Mutating a minibinder against the RutC family protein YjgH

A histidine in the C-terminal tail of YjgH, a RutC family protein from Pseudomonadota, stood out at this site: its backbone paired with a strand of a 91-residue minibinder while a binder helix rested against it. All structures and binding effects described here were predicted by computation, and none was measured in a laboratory.

Target sequence: MSDTDAAASYGYCEARIADRILFCSGQIGIEADGSVAPDPSRQYELAFAALGEVLRRHGCGASDIVDLTSFHVGYPAHMDGFIAAKSAFMQGGSTCWTAIGVSALGHPRSIVEIKAVALLPHAV

Starting binder: GPEVRARTAEEIMEFGERNPEIFADAALALVNRRLGEGYTAESVRIFLRAGPGNKVQIVVYDRSKGDNEPEIFEVPAEDFVEALERAAARR

In silico complex, binder last:
Amino acid sequence: MSDTDAAASYGYCEARIADRILFCSGQIGIEADGSVAPDPSRQYELAFAALGEVLRRHGCGASDIVDLTSFHVGYPAHMDGFIAAKSAFMQGGSTCWTAIGVSALGHPRSIVEIKAVALLPHAV
Amino acid sequence: GPEVRARTAEEIMEFGERNPEIFADAALALVNRRLGEGYTAESVRIFLRAGPGNKVQIVVYDRSKGDNEPEIFEVPAEDFVEALERAAARR
């Protein structure tokens, strides 16, 4: 089952376009086998890799993100590690960023979810 | 129509800002030729930018397929200039 098929099964899509704005569904850090690593840094790496893949499929990259929201279980624990992972993903760039502490995410072991809004290339 | 002087991918984007109708016509024609399709302006969304190596990156959404199945390809700037010249000549 593809990621698109799984999302449709739960009534959401990977991304939606409004004009030039790409709204991406949130990403959590999931291994290829569906498991969630206990290591926070690994979860951050995986979440950003998943976001990057969505952006790539739409002709975008990290520099096209105009707004990033991150949701954290146990906030502010491990935020230095999250900021490092975000910085590596953004390659020194910056964007509007909001970090929010939450009590739980969709997977019981997930500690991070990231949601991005990006700007597509010029419309014709 | 207006003379197409653009040579680089960046100049193509600048030309398009000044000549949006010609730009849209050229992009649609190029996409249809490349993908073997008969899209109309109403059946497709086309996005593009200057890319590395003097190429134009083109992202194409078929409105009948939803937002998560785009086609992405690049064309050399000179191929896009040819499309602009053809579109400009029609006007």

Initially, binder Ile46 and Leu48 formed backbone hydrogen bonds with target Val124 and His122. Between them, Phe47 lay against target Arg20 and Leu120 through Ala123, while binder Arg49 formed a salt bridge with target Asp64. Each mutant of the binder was made from, and compared with, the best design so far, called the incumbent.

The first mutant combined Leu48 to Ala, Arg49 to Ala and Ile72 to Phe, and was predicted to impair binding. Ala48 kept its backbone bond but lost target Val124, and Ala49 gave up the salt bridge and a hydrogen bond to target Gly59. Phe72 shifted from target Arg57 and His58 to Gly59. The shortened side chains probably cost more than the new contacts repaid.

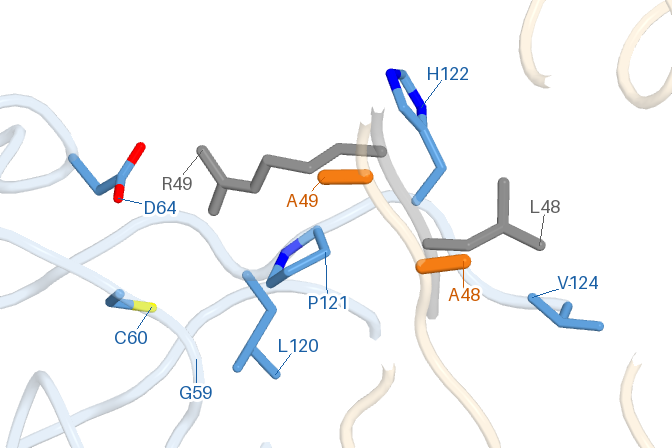
Arg49 to Ala and Leu48 to Ala near target Asp64, His122 and Val124, with old side chains gray, new ones orange and target residues blue. Each close-up shows one of several predicted models, with close polar atoms joined by dashes; the description keeps to bonds found in a majority of the models.

Arg49 to Tyr, Gln57 to Glu and Asn68 to Asp were strongly disfavored by the calculation. No reliable complex emerged, so there were no new contacts to inspect, although a neutral tyrosine could not have replaced the salt bridge to target Asp64.

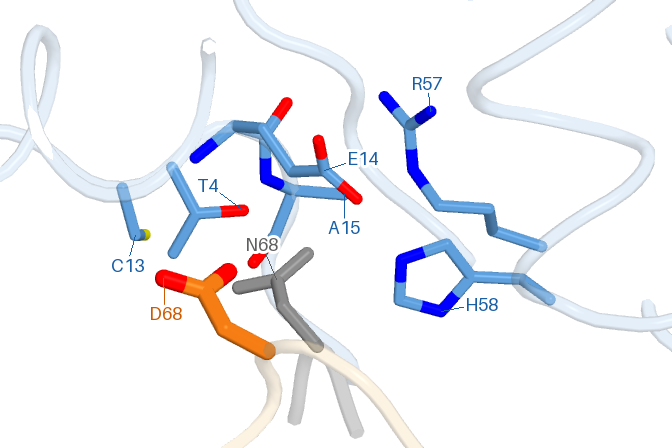
Asn68 to Asp beside target Glu14, Ala15 and His58.

Pairing Phe23 to Trp with Phe47 to Val was predicted to be very damaging. The binder could not be placed with confidence. A small, branched valine plausibly failed to cover the stretch of target tail that the Phe47 ring had spanned.

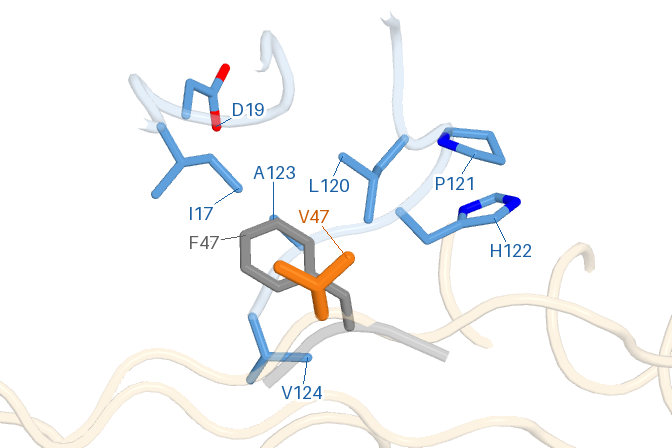
Phe47 to Val beside target Leu120 through Val124.

Phe23 to Asp, Arg49 to Asn and Asp67 to Asn were predicted to be harmful. Asp23 largely withdrew from target Val124. Both asparagines still hydrogen-bonded to the target backbone, but the salt bridges to target Asp64 and Arg16 vanished, suggesting that polarity alone was a poor substitute for at least one of the charges.

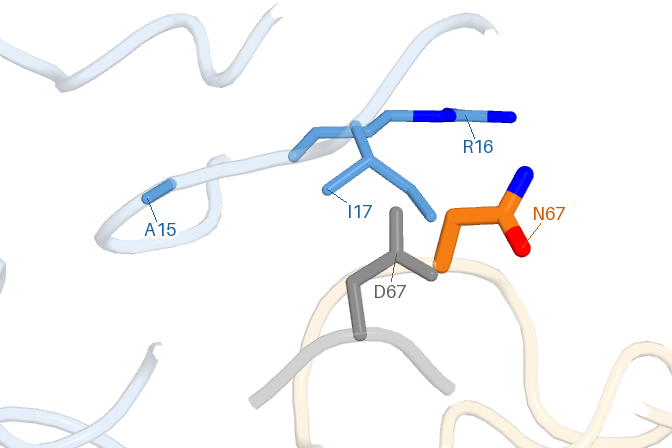
Asp67 to Asn near target Ala15, Arg16 and Ile17.

The next mutant carried Phe23 to Met, Phe47 to Val and Asp67 to Asn, and was predicted to impair binding severely. Again a design with Val47 had no dependable binding mode, though its companion mutations prevented assigning blame.

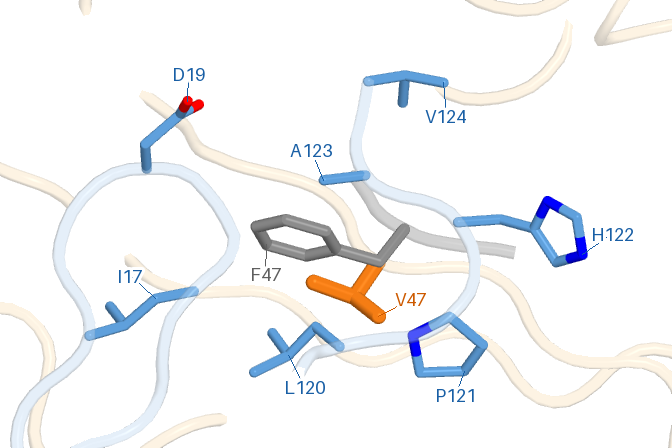
Phe47 to Val with target Ile17, Asp19, Leu120 and Pro121.

Ile46 to Gln, Phe47 to Met and Pro70 to Arg were heavily disfavored by the calculation. The arrangement of the partners became uncertain. Polar glutamine may have suited target Val124 poorly, and methionine, though hydrophobic, lacked the flat face of a ring.

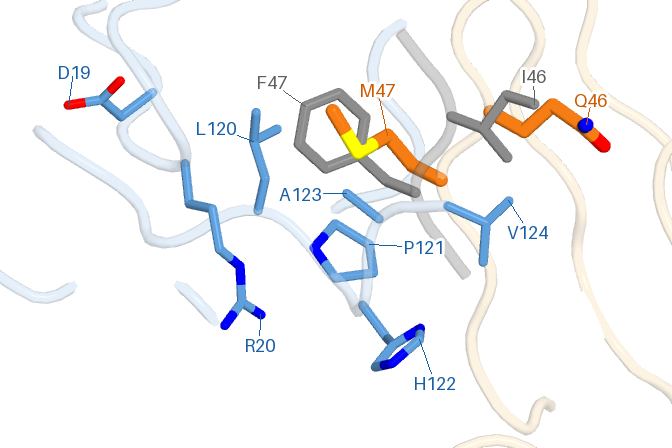
Phe47 to Met and Ile46 to Gln near target Arg20 and Leu120 through Val124.

Phe23 to Ile, Asn68 to Arg and Ile72 to Thr were predicted to be tolerated, with no clear gain, so the incumbent stayed. Arg68 traded hydrogen bonds with target Ala15 and His58 for contact with Cys13, and Thr72 bonded to the backbone of target Arg57. Binder Asp67 lost its salt bridge. Gains and losses apparently balanced.

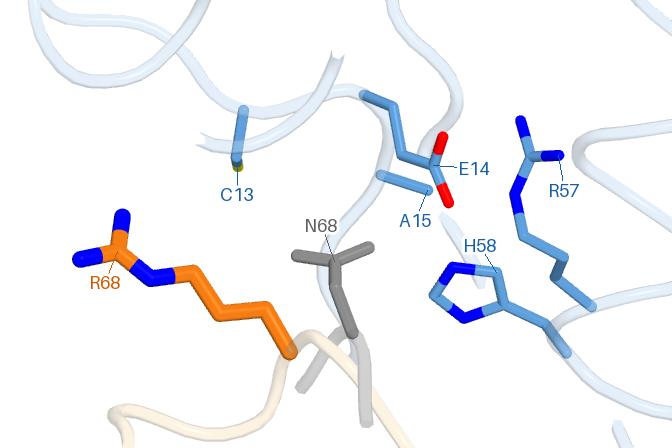
Asn68 to Arg near target Cys13, Ala15 and His58.

Together, Ile46 to Thr, Tyr61 to Phe and Ile72 to Phe were predicted to be very harmful. Phe61 lacked the hydroxyl available for bonding to target His58, and Thr46 offered target Val124 less hydrophobic surface. Without a credible model of the complex, either explanation remained tentative.

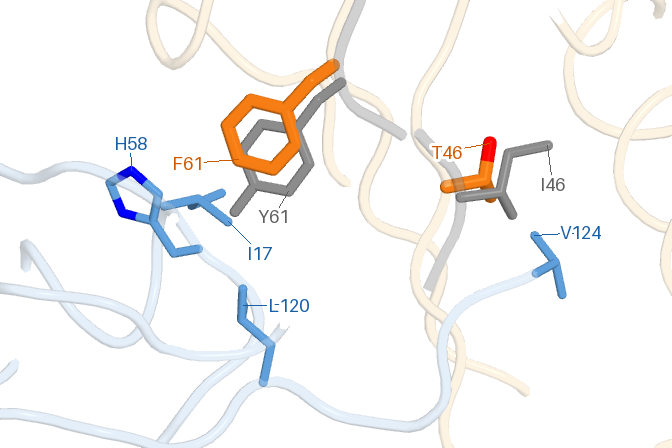
Ile46 to Thr and Tyr61 to Phe with target Ile17, His58, Leu120 and Val124.

Arg45 to Lys, Phe47 to Ser and Arg49 to Asn were predicted to impair binding greatly. No trustworthy placement was found, perhaps because the ring at 47 and the charge at 49 had disappeared together.

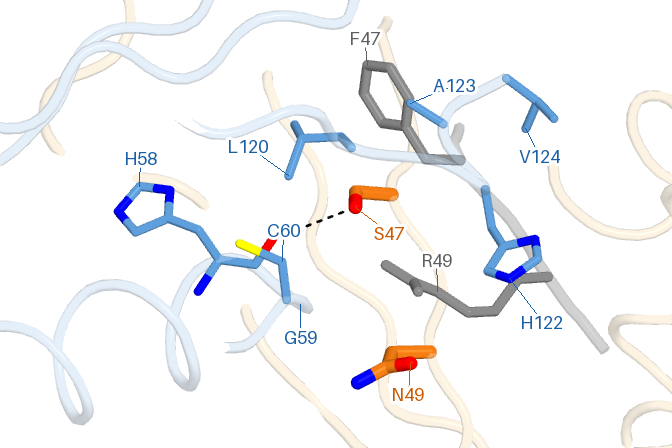
Phe47 to Ser and Arg49 to Asn near target Gly59, Leu120 and His122.

Arg45 to Lys and Arg49 to Lys were disfavored by the calculation. The contacts did not explain why: Lys45 still grazed target Ile17, and Lys49 retained the interactions with target Gly59, Asp64 and Pro121. Preserving charge was evidently no guarantee.

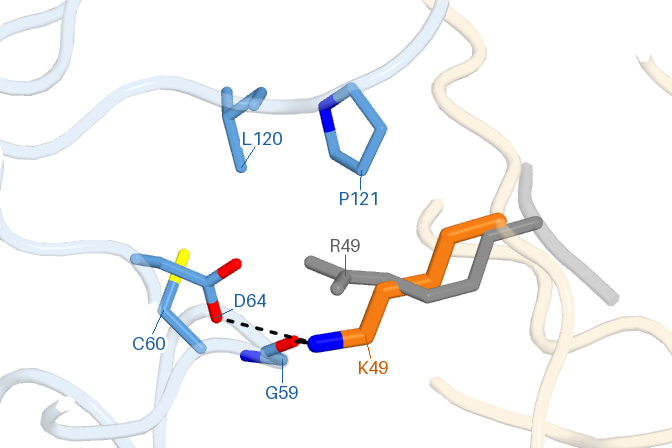
Arg49 to Lys beside target Gly59, Asp64 and Pro121.

Ala27 to Phe, Leu48 to Phe and Asp67 to Gly were predicted to be harmless but no better, leaving the starting design as the incumbent. Gly67 surrendered the salt bridge to target Arg16 and the hydrogen bond to Ile17. In possible compensation, Phe48 added packing against target His122, and binder Arg45 paired with target Asp19.

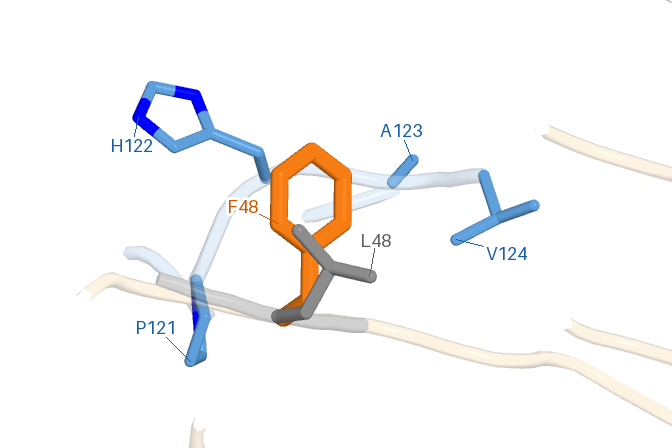
Leu48 to Phe alongside target Pro121 through Val124.

Phe47 to Tyr and Glu69 to Phe were predicted to improve binding, and this mutant became the incumbent. Tyr47 preserved the ring's packing and added a hydrogen bond to the backbone of target Asp19, although binder Asn68 lost its bond to target His58. Position 69 had no consistent target contact before or after, making the new hydroxyl the likelier, though unproven, cause.

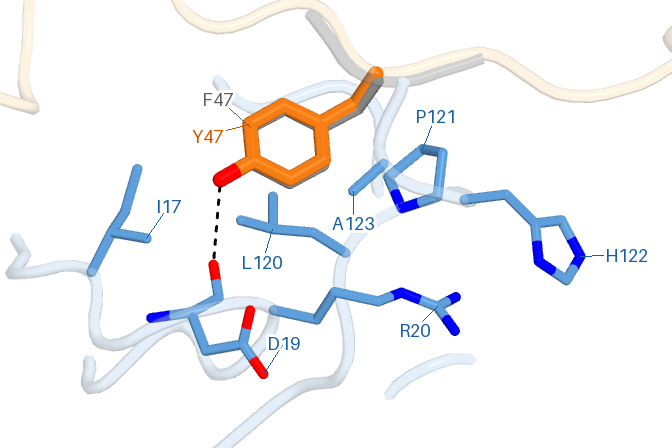
Phe47 to Tyr among target Asp19, Arg20 and Leu120 through Ala123.

Tyr47 to Phe, Gln57 to Ile and Asp67 to Glu were predicted to be highly damaging. The reversion removed the bond from position 47 to target Asp19, Ile57 made no lasting contact, and Glu67 lost target Arg16 and the hydrogen bond to Ile17. Binder Ile72 also left target Arg57 and His58. New contacts between binder Arg45 and target Asp19 seemingly could not offset these losses.

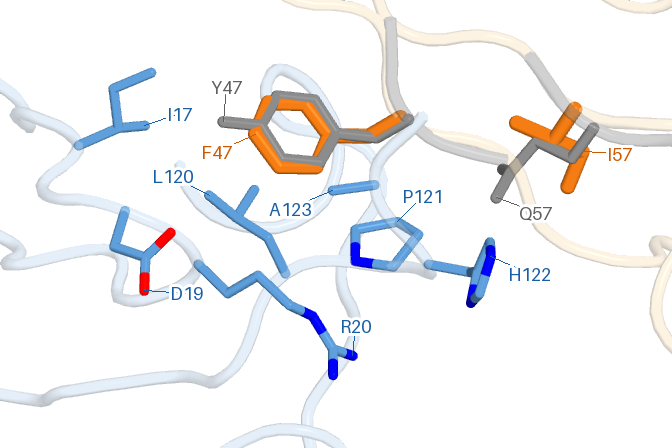
Tyr47 to Phe and Gln57 to Ile with target Asp19, Arg20 and Pro121.

The calculation favored Phe23 to Leu, Val59 to Ile and Asn68 to Asp, and all three were carried forward. Where valine had only brushed the target, the larger Ile59 settled against target Gly59 and Pro121. Asp68 bonded to the backbone of target Glu14 as well as Ala15, but sat near the negative charge of Glu14. Leu23 loosened its contact with target Val124. The added packing and hydrogen bonding may have outweighed these costs.

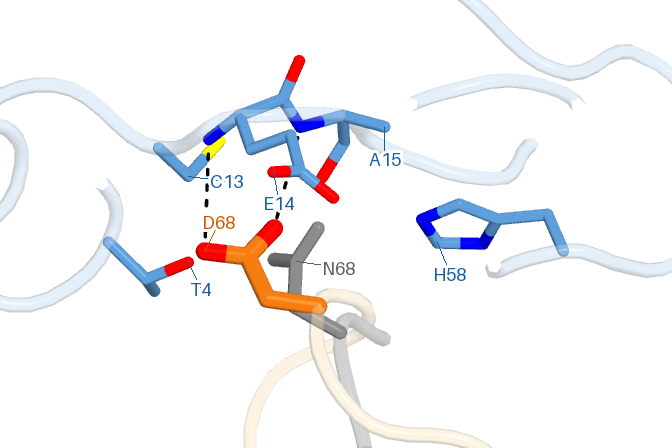
Asn68 to Asp near target Cys13, Glu14 and Ala15.

Gly51 to Arg, Asp68 to Ala and Arg86 to Glu were predicted to be advantageous, giving a new incumbent. Ala68 abandoned the bonds to the target backbone but also ended the close approach of like charges at target Glu14. Relief of repulsion was a plausible reason, though positions 51 and 86, neither in regular contact with the target, could have contributed indirectly.

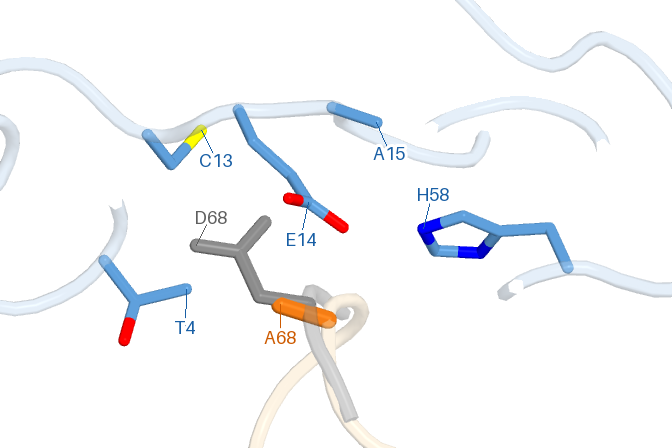
Asp68 to Ala near target Glu14, Ala15 and His58.

Leu48 to Phe, Ile59 to Pro and Ala68 to Leu were predicted to impair binding sharply and were not kept. Phe48 touched more of the target tail and Leu68 reached target Cys13, but Pro59 lost most of the isoleucine's packing, and binder Asp67 lost target Arg16. Since Phe48 had appeared in a tolerated mutant, suspicion fell on proline, which lacks the backbone amide hydrogen used in strand pairing.

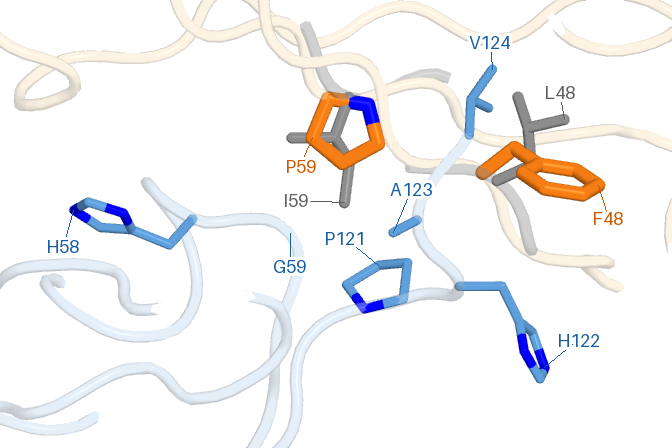
Leu48 to Phe and Ile59 to Pro near target Gly59 and Pro121 through Val124.

The best design overall carried Phe23 to Leu, Phe47 to Tyr, Gly51 to Arg, Val59 to Ile, Asn68 to Ala, Glu69 to Phe and Arg86 to Glu. The calculation favored it over the start by a wide margin. In its confidently modelled interface, binder Phe69 now rested on target Thr4.

Final binder: GPEVRARTAEEIMEFGERNPEILADAALALVNRRLGEGYTAESVRIYLRARPGNKVQIIVYDRSKGDAFPEIFEVPAEDFVEALEEAAARR

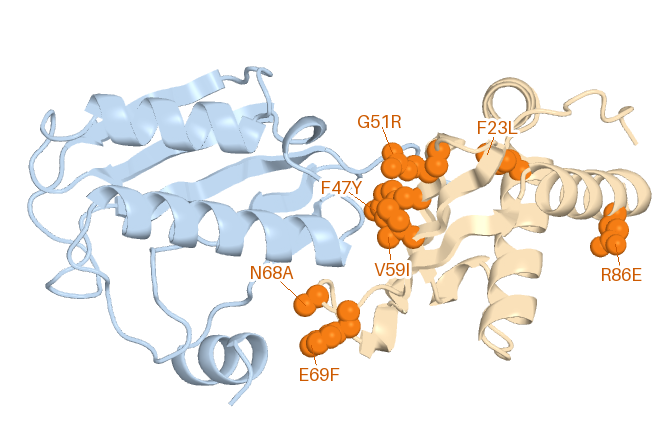
The whole final complex, with the target pale blue, the binder pale orange and side chains that differ from the start as orange spheres.

Overall, the predictions favored a binder strand paired with the backbone of target His122 and Val124, with hydrophobic side chains at binder positions 46 and 48. They favored an aromatic ring at 47, preferably a tyrosine reaching target Asp19, and arginine at 49 facing target Asp64. Around this core, the preferred design set Ile59 against target Gly59 and Pro121, Tyr61 and Ile72 against target His58, and Asp67 against target Arg16, although that salt bridge was sometimes dispensable. Because mutations always came in groups, the things to avoid remained inferences: a nonaromatic residue at 47, a polar one at 46, any replacement of Arg49, proline at 59 and, more tentatively, a negative charge beside target Glu14.